The target is prefoldin subunit 1 from leotiomyceta.

Target sequence: MSISNEALQKLVREIEAQSIAAQQQIGLVRTQQASKQREMRLAQLTRNELATLPETTAVYEGVGKMFVSVPVPALKDRLSTEMKEMETEVENLGKRLHYLETTAKNSQEHIEKMLKGGGQA

Starting nanobody, numbered sequentially along the chain: QVQLQESGGGLVQAGGSLRLSCATSTHLSSIRNMAWFRQAPGKEREFVAVLNLLYGATDYANSVKNRFTISRDNAKNTVYLQMNSLKPEDTAVYYCAASRRIFGAPFADLYDNWGQGTQVTVSS

Predicted complex (target, then binder):
């Protein structure tokens, strides 16, 4: 073991600082994923409700401070497209979360190895 | 501020091999992740391989697993991509990228330093 105590402490501080930032990022990504999943569930419920209506039913949607009539088939198609886009986003957020969490685990293991005197820089 | 220079690209027959090099202007000890990305005409840039220089961990895109190997030579401040069993779909401009960030290595938005790219063309 020939790493100076100063060099070792500097590396540990770098890993800890970046780990704190990563934990904040993990929290943000988890919140974004949960929010998107909730939005997807709402869209699914809305689509299910629309499926019980005659196609000629007048359905209104809020657009700013106004309501606009939307044909039921068009609204169902738009919701289906939006749900597919949200599903892809949830999957991509999951991949990002996996790499963040895996790297955090590796960082903790690396610090533990270094503190047990097995450190190589 | 880190300058990256790719080399080793060229034309090769399907089934052949190439080794790409990425020389850095700084010691590898100041870098946390080195990665290769590629971009084919008309397509978005995609992840190929990453080497975490702190932990030694590697990861690969599924399309290149078991055919490509990322490695390093600390004395030369160089990272390599060994590409075996090349296919026409591997044809692309290959980019080297470097990051001081420890976390999130396979995502292009995490890399601040990029090389100019080297063309790899695989003929059938």
């Amino acid at each position: 073991m020939s790493i100076s105590n100063e060099a070792l402490q500097k590396l540990v501080r770098e890993i800890e600082a970046q780990s704190i930032a990563a934990q904040q990022q993990i929290g943000l990504v988890r919140t974004q994923q949960a929010s998107k999943q909730r939005e997807m569930r709402l869209a699914q419920l809305t689509r299910n409700e629309l499926a019980t209506l005659p196609e000629t039913t007048a359905v209104y949607e809020g657009v700013g401070k106004m309501f606009v009539s939307v044909p039921v088939p068009a609204l169902k198609d738009r919701l289906s497209t939006e749900m597919k886009e949200m599903e892809t986003e949830v999957e991509n957020l999951g991949k990002r979360l996996h790499y963040l969490e895996t790297t955090a685990k590796n960082s903790q293991e690396h610090i533990e190895k270094m503190l047990k005197g097995g450190g190589q820089a | 501020q880190v300058q990256l220079q790719e080399s080793g690209g060229g034309l090769v027959q399907a089934g052949g091999s190439l080794r790409l090099s990425c020389a850095t202007s700084t010691h590898l000890s100041s870098i946390r992740n080195m990665a290769w990305f590629r971009q084919a005409p008309g397509k978005e840039r995609e992840f190929v391989a990453v080497l975490n220089l702190l932990y030694g961990a590697t990861d690969y895109a599924n399309s290149v697993k078991n055919r490509f190997t990322i490695s390093r030579d600390n004395a030369k401040n160089t990272v390599y991509l060994q590409m075996n069993s090349l296919k026409p779909e591997d044809t692309a401009v290959y980019y080297c990228a470097a990051s001081r960030r420890i976390f999130g290595a396979p995502f292009a938005d995490l890399y601040d330093n990029w090389g100019q790219g080297t063309q790899v063309t695989v003929s059938s």

All structures and binding effects described here are computed predictions, and none is a measurement.

Problem. With the starting nanobody as the template, how does the mutation L110I affect the predicted bound state?

Solution. It is strongly destabilised, so the template stays. L110, in the binder's CDR3, only grazes target R96, yet with isoleucine the binder cannot be placed reliably. So faint a contact does not explain the loss, though branching near the backbone may disturb the loop.

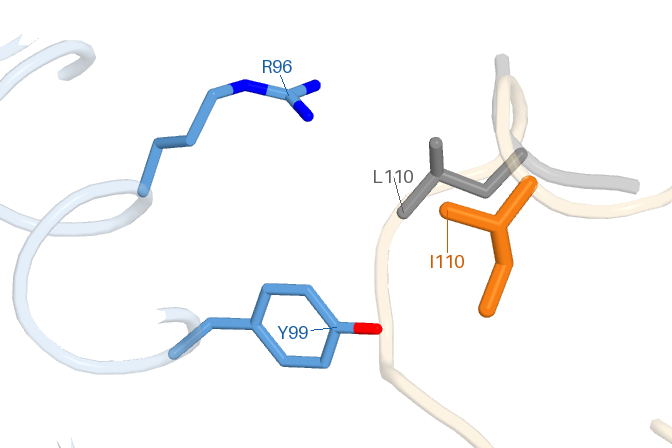
L110I near target R96 and Y99, with the old side chain gray, the new one orange and target residues blue. The close-ups each come from a single predicted structure, whose polar contacts are dashed; some don't hold up in repeat predictions, and the text doesn't count them.

Problem. Tag the predicted binding of the L54F, R100D variant: better, worse or tie.

Solution. Far worse, with no dependable pose. In the template, CDR2's L54 rests against target L11 and I15, and CDR3's R100 forms a backbone hydrogen bond with target Q18. Either the bulkier ring or the reversed charge could be responsible.

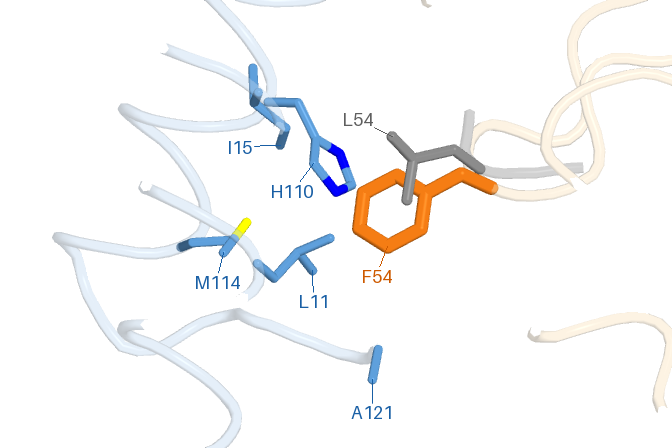
L54F, laid onto the template's pose, with target L11, I15 and H110.

Problem. Would D59L be expected to help or hurt the interaction?

Solution. Hurt, badly. D59 in CDR2 touches target Y99 and hydrogen-bonds to it. Leucine's side chain cannot form that bond, and the model finds no convincing placement for the variant.

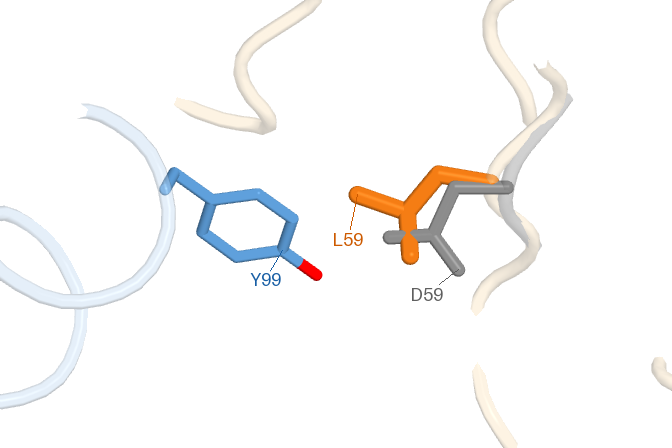
D59L, laid onto the template's pose, beside target Y99.

Problem. Characterise the predicted effect of Y55F with L110E on binding.

Solution. Favourable, and this variant becomes the template. In CDR2, F55 gives up tyrosine's hydrogen bond to target S107 but still lies against N106, S107 and H110. E110 turns a marginal contact with target R96 into a salt bridge. The charge pairing is a plausible source of the gain, but the mutations arrive together and neither can claim it alone.

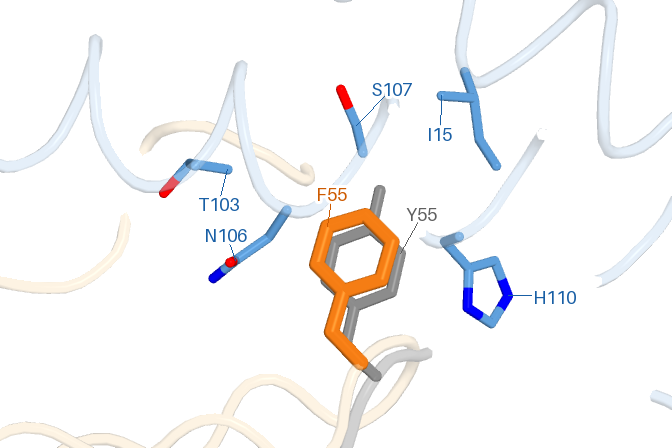
Y55F among target T103, N106, S107 and H110.

Problem. What does G104V do to the modelled bound state?

Solution. It stabilises it, giving a new template. Glycine at this CDR3 position skims target Y99, and valine lightly reaches L100 too. Elsewhere, binder V50 meets Y99, A105 shifts from Y99 to R96, and F107 gains N92. Valine may work by settling the loop more than by its own contacts.

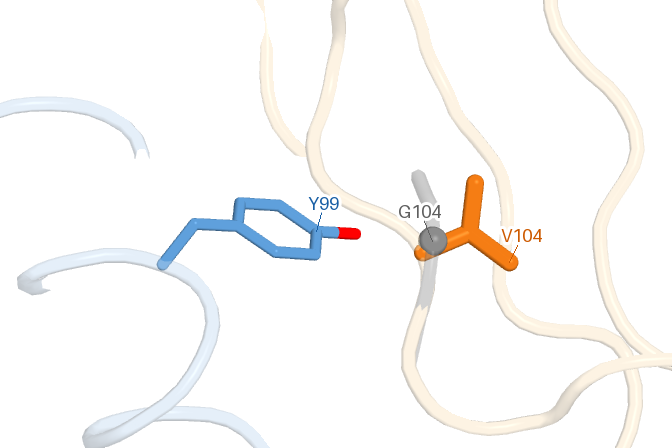
G104V beside target Y99.

Problem. On this template, is D59L predicted to be better, worse or a tie?

Solution. Far worse. Here D59 only brushes target Y99. Leucine makes fuller contact, while binder F107 loses target K95. A lost hydrogen bond to Y99 cannot explain both D59L results, since this template lacks it. The site may simply prefer a polar or acidic residue.

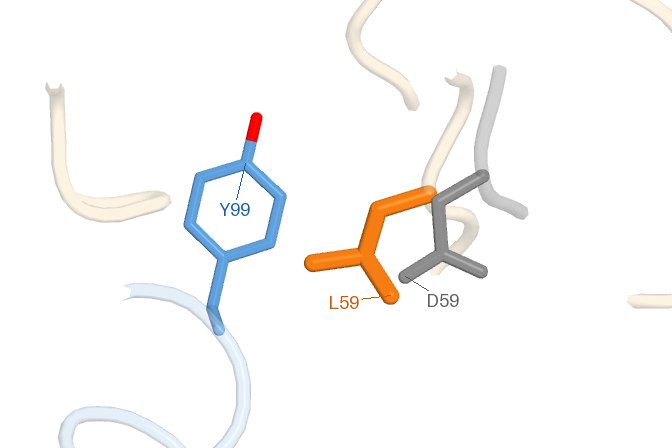
D59L next to target Y99.

Problem. Should F55L with F103W help or hurt, according to the model?

Solution. Hurt, severely, leaving no trustworthy pose. Binder F55 lies against target S107 and H110, while CDR3's F103 nestles among Q18, S19, A22, T103, A104 and S107. Leucine removes a flat ring and tryptophan may overfill a snug site, but their effects cannot be separated.

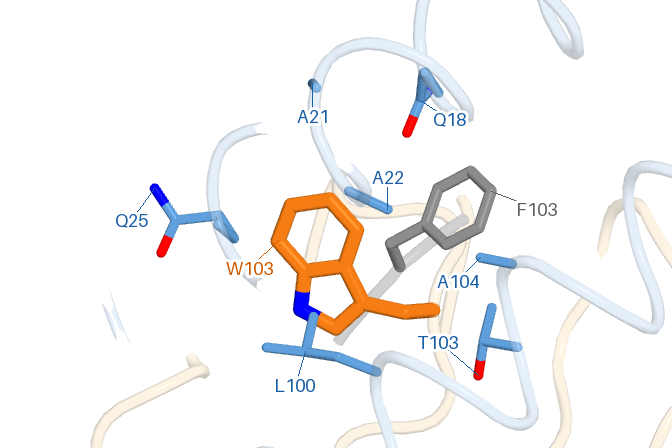
F103W with target Q18, A22, T103 and A104.

Problem. Characterise the computed effect of F55A on binding.

Solution. Highly unfavourable, and the binder's position becomes uncertain. Alanine removes the ring that covers target S107 and H110. Since both tyrosine and phenylalanine support a complex, the ring probably matters more than the hydroxyl.

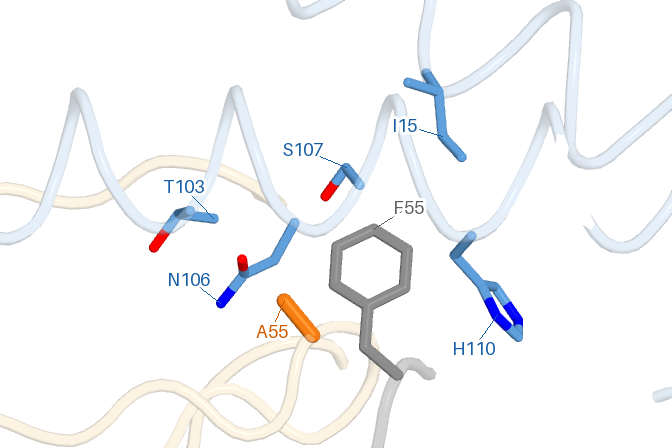
F55A facing target N106, S107 and H110.

Problem. How is the bound state expected to respond to L54R with E110S?

Solution. It is greatly destabilised, with no reliable arrangement. Arginine brings a charge to the nonpolar patch of target L11 and I15, and serine cannot keep the salt bridge to target R96. Either could be costly.

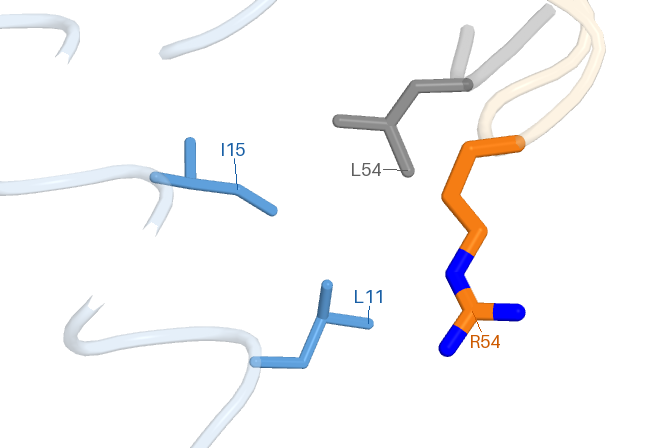
L54R near target L11 and I15.

Problem. Tag the R32V, E110D variant by predicted binding: better, worse or tie.

Solution. Far worse. R32 in CDR1 forms a salt bridge with target E14, whereas valine makes no lasting contact. D110 still pairs with target R96. Binder L54, I102 and F107 lose L11, E14 and K95 respectively, though D59 gains Y99 and F103 gains L100. The missing E14 bridge is the likelier cause, but the shorter acid may contribute.

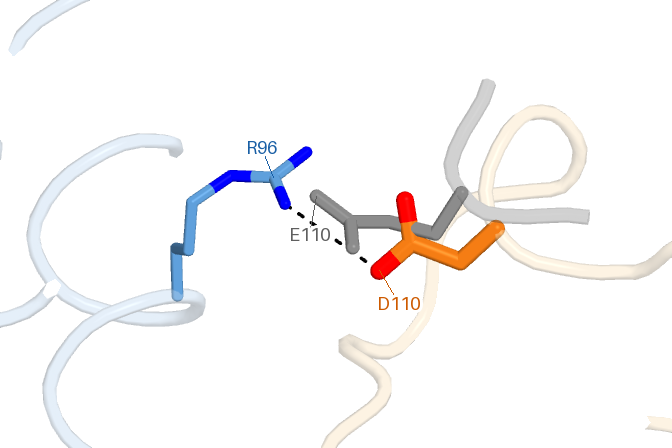
E110D beside target R96.

Problem. Is F103Y predicted to help or hurt?

Solution. Hurt. Tyrosine keeps phenylalanine's contacts and adds a hydrogen bond to target S107, while binder D59 closes on Y99. These gains do not account for the decline. Perhaps burying the hydroxyl costs more than its bond repays.

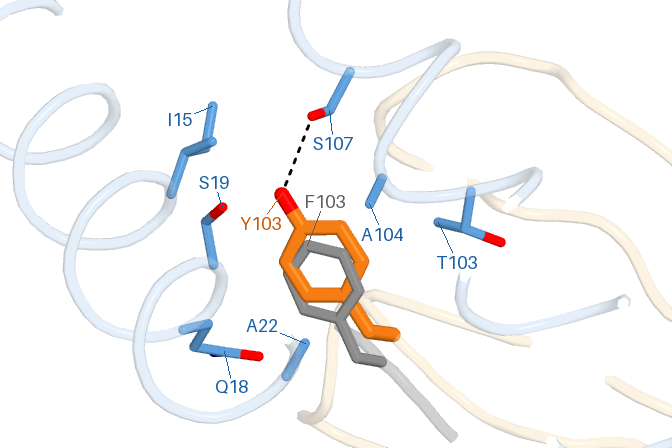
F103Y among target Q18, S19, A22, T103, A104 and S107.

Problem. Characterise the modelled effect of V50L on binding.

Solution. About neutral, so V50 stays. Both aliphatic side chains at this CDR2 position lean on target Y99. Binder D59 regains its hydrogen bond and closer contact with Y99, without evident benefit.

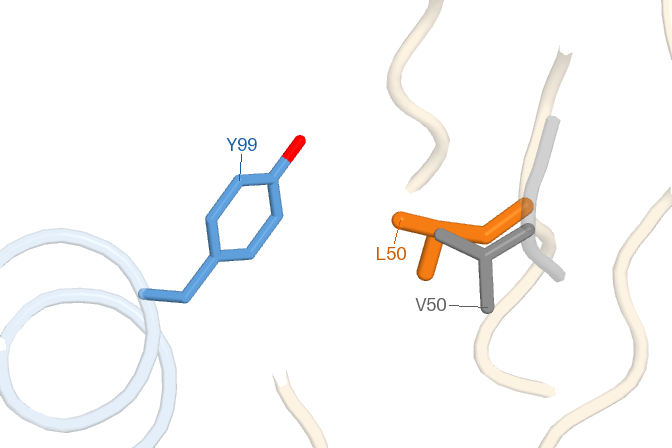
V50L against target Y99.

Problem. What is the predicted impact of I102H with V104P on the bound state?

Solution. It is heavily destabilised, and no credible pose emerges. CDR3's I102 lies along target E14, I15 and Q18, with a backbone hydrogen bond to Q18, while V104 skims Y99 and L100. Histidine is more polar and proline restricts the backbone, so either might upset the loop.

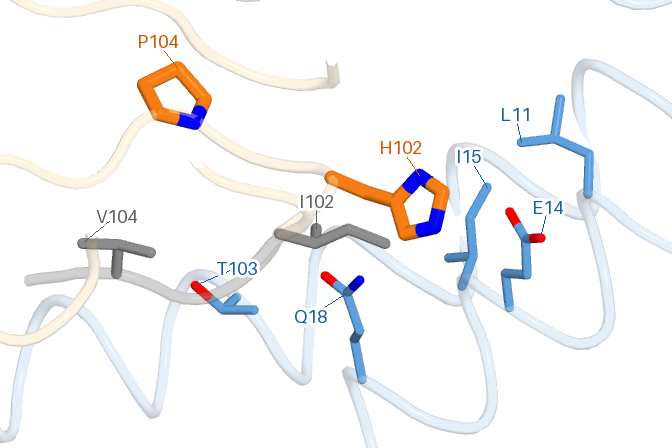
I102H and V104P with target E14, I15, Q18 and T103.

Problem. Is the prediction for I102L with F107R better, worse or a tie?

Solution. Far worse, without a well-defined complex. Leucine reshapes the side chain that fits target E14, I15 and Q18. CDR3's F107 rests on target N92, K95 and R96, where arginine would face like charges. Repulsion is plausible, though the leucine may share the blame.

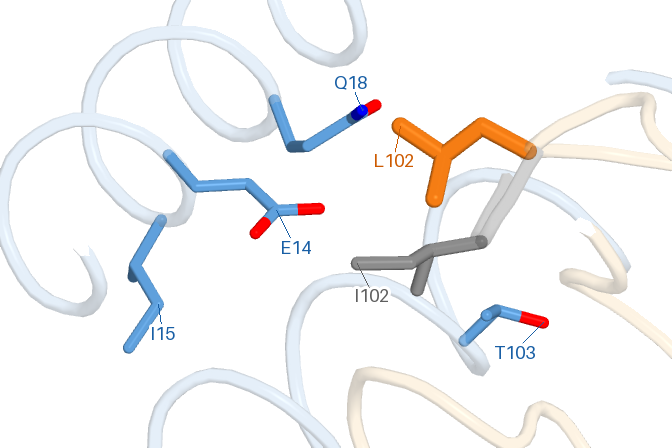
I102L near target E14, I15 and Q18.

Problem. Would I102T with D109G help or hurt the computed interaction?

Solution. Hurt, greatly, and the binder has no clear position. Threonine keeps isoleucine's branching but offers target I15 less nonpolar surface. Glycine removes the salt bridge from CDR3's D109 to target R96. Every I102 replacement comes with a second mutation, so its importance remains an inference.

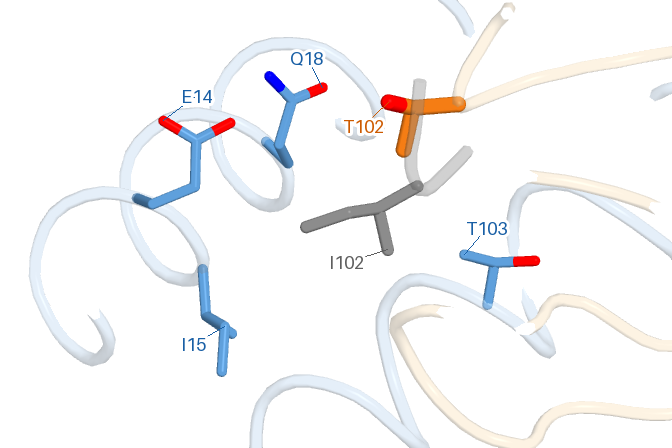
I102T near target E14, I15 and Q18.

Problem. Characterise the expected effect of V104Q on binding.

Solution. Unfavourable. Glutamine still grazes target Y99 but loses valine's light touch on L100. Valine outperforms both glycine and glutamine, which suggests that a compact, nonpolar side chain suits this part of the loop.

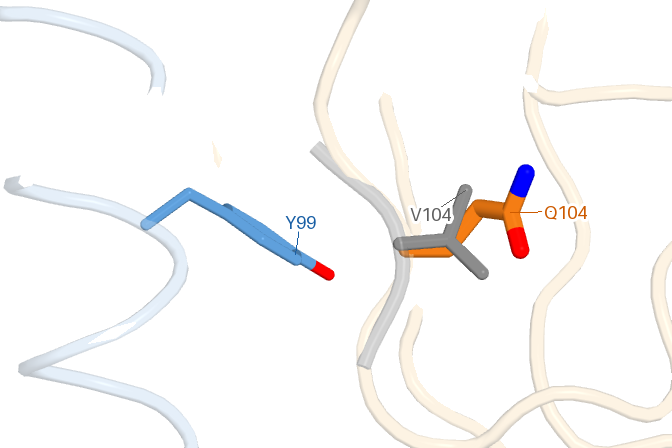
V104Q beside target Y99.

Problem. How does V50W alter the predicted bound state?

Solution. It stabilises it, and the variant becomes the template. Tryptophan meets target Y99 as valine does, binder D59 touches and hydrogen-bonds to Y99, and A105 returns to it. V50L restores the same D59 contacts without a gain, so the broad aromatic surface or the A105 contact is the more likely reason.

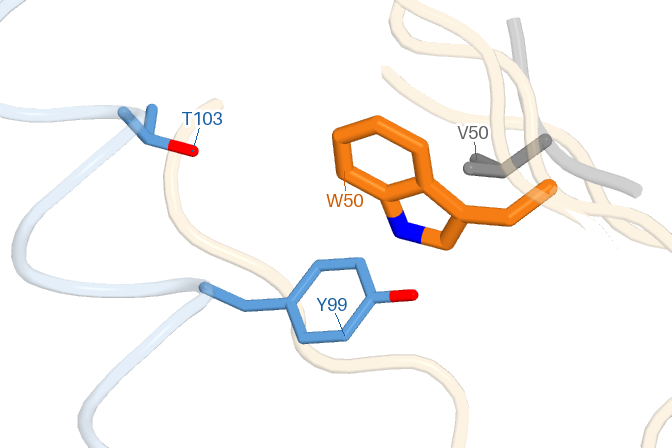
V50W with target Y99 and T103.

Problem. Tag the modelled binding of F107V: better, worse or tie.

Solution. Worse, so F107 stays. Its ring spans target N92, K95 and R96, whereas valine holds no stable contact. Binder A105 also loses Y99, and D109 loses its salt bridge to R96. The ring appears to support its neighbours as well as cover the target.

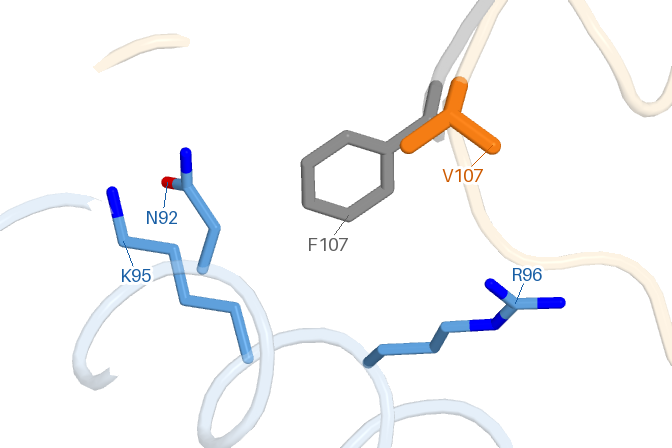
F107V near target N92, K95 and R96.

The best design carries V50W, Y55F, G104V and L110E. Its predicted binding is far better than the starting nanobody's, and its interface is modelled with moderate confidence.

Final sequence: QVQLQESGGGLVQAGGSLRLSCATSTHLSSIRNMAWFRQAPGKEREFVAWLNLLFGATDYANSVKNRFTISRDNAKNTVYLQMNSLKPEDTAVYYCAASRRIFVAPFADEYDNWGQGTQVTVSS

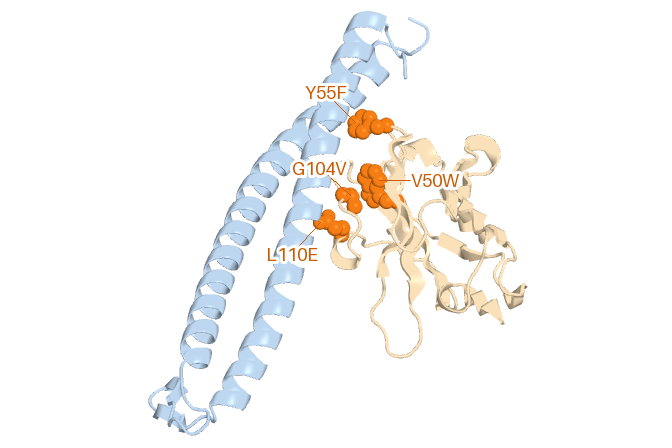
The final complex, with the target pale blue, the binder pale orange and the side chains that differ from the start as orange spheres.

Against this helical surface, the predictions favour aromatic side chains at several binder positions: W50 against target Y99, F55 over S107 and H110, F103 among Q18, A22, T103 and A104, and F107 across N92, K95 and R96. They also favour a compact valine at binder position 104 and aspartate at 59, beside target Y99.

The evidence for the remaining positions comes from paired mutations and is less certain. It supports keeping nonpolar L54 and I102 near target I15, positive R32 opposite target E14, and acidic D109 and E110 opposite target R96.

The predictions argue against shrinking the rings at binder positions 55 and 107, adding a hydroxyl at 103, or placing leucine at 59, glutamine at 104 or isoleucine at 110. An extra hydrogen bond or closer contact is not, by itself, enough to improve predicted binding.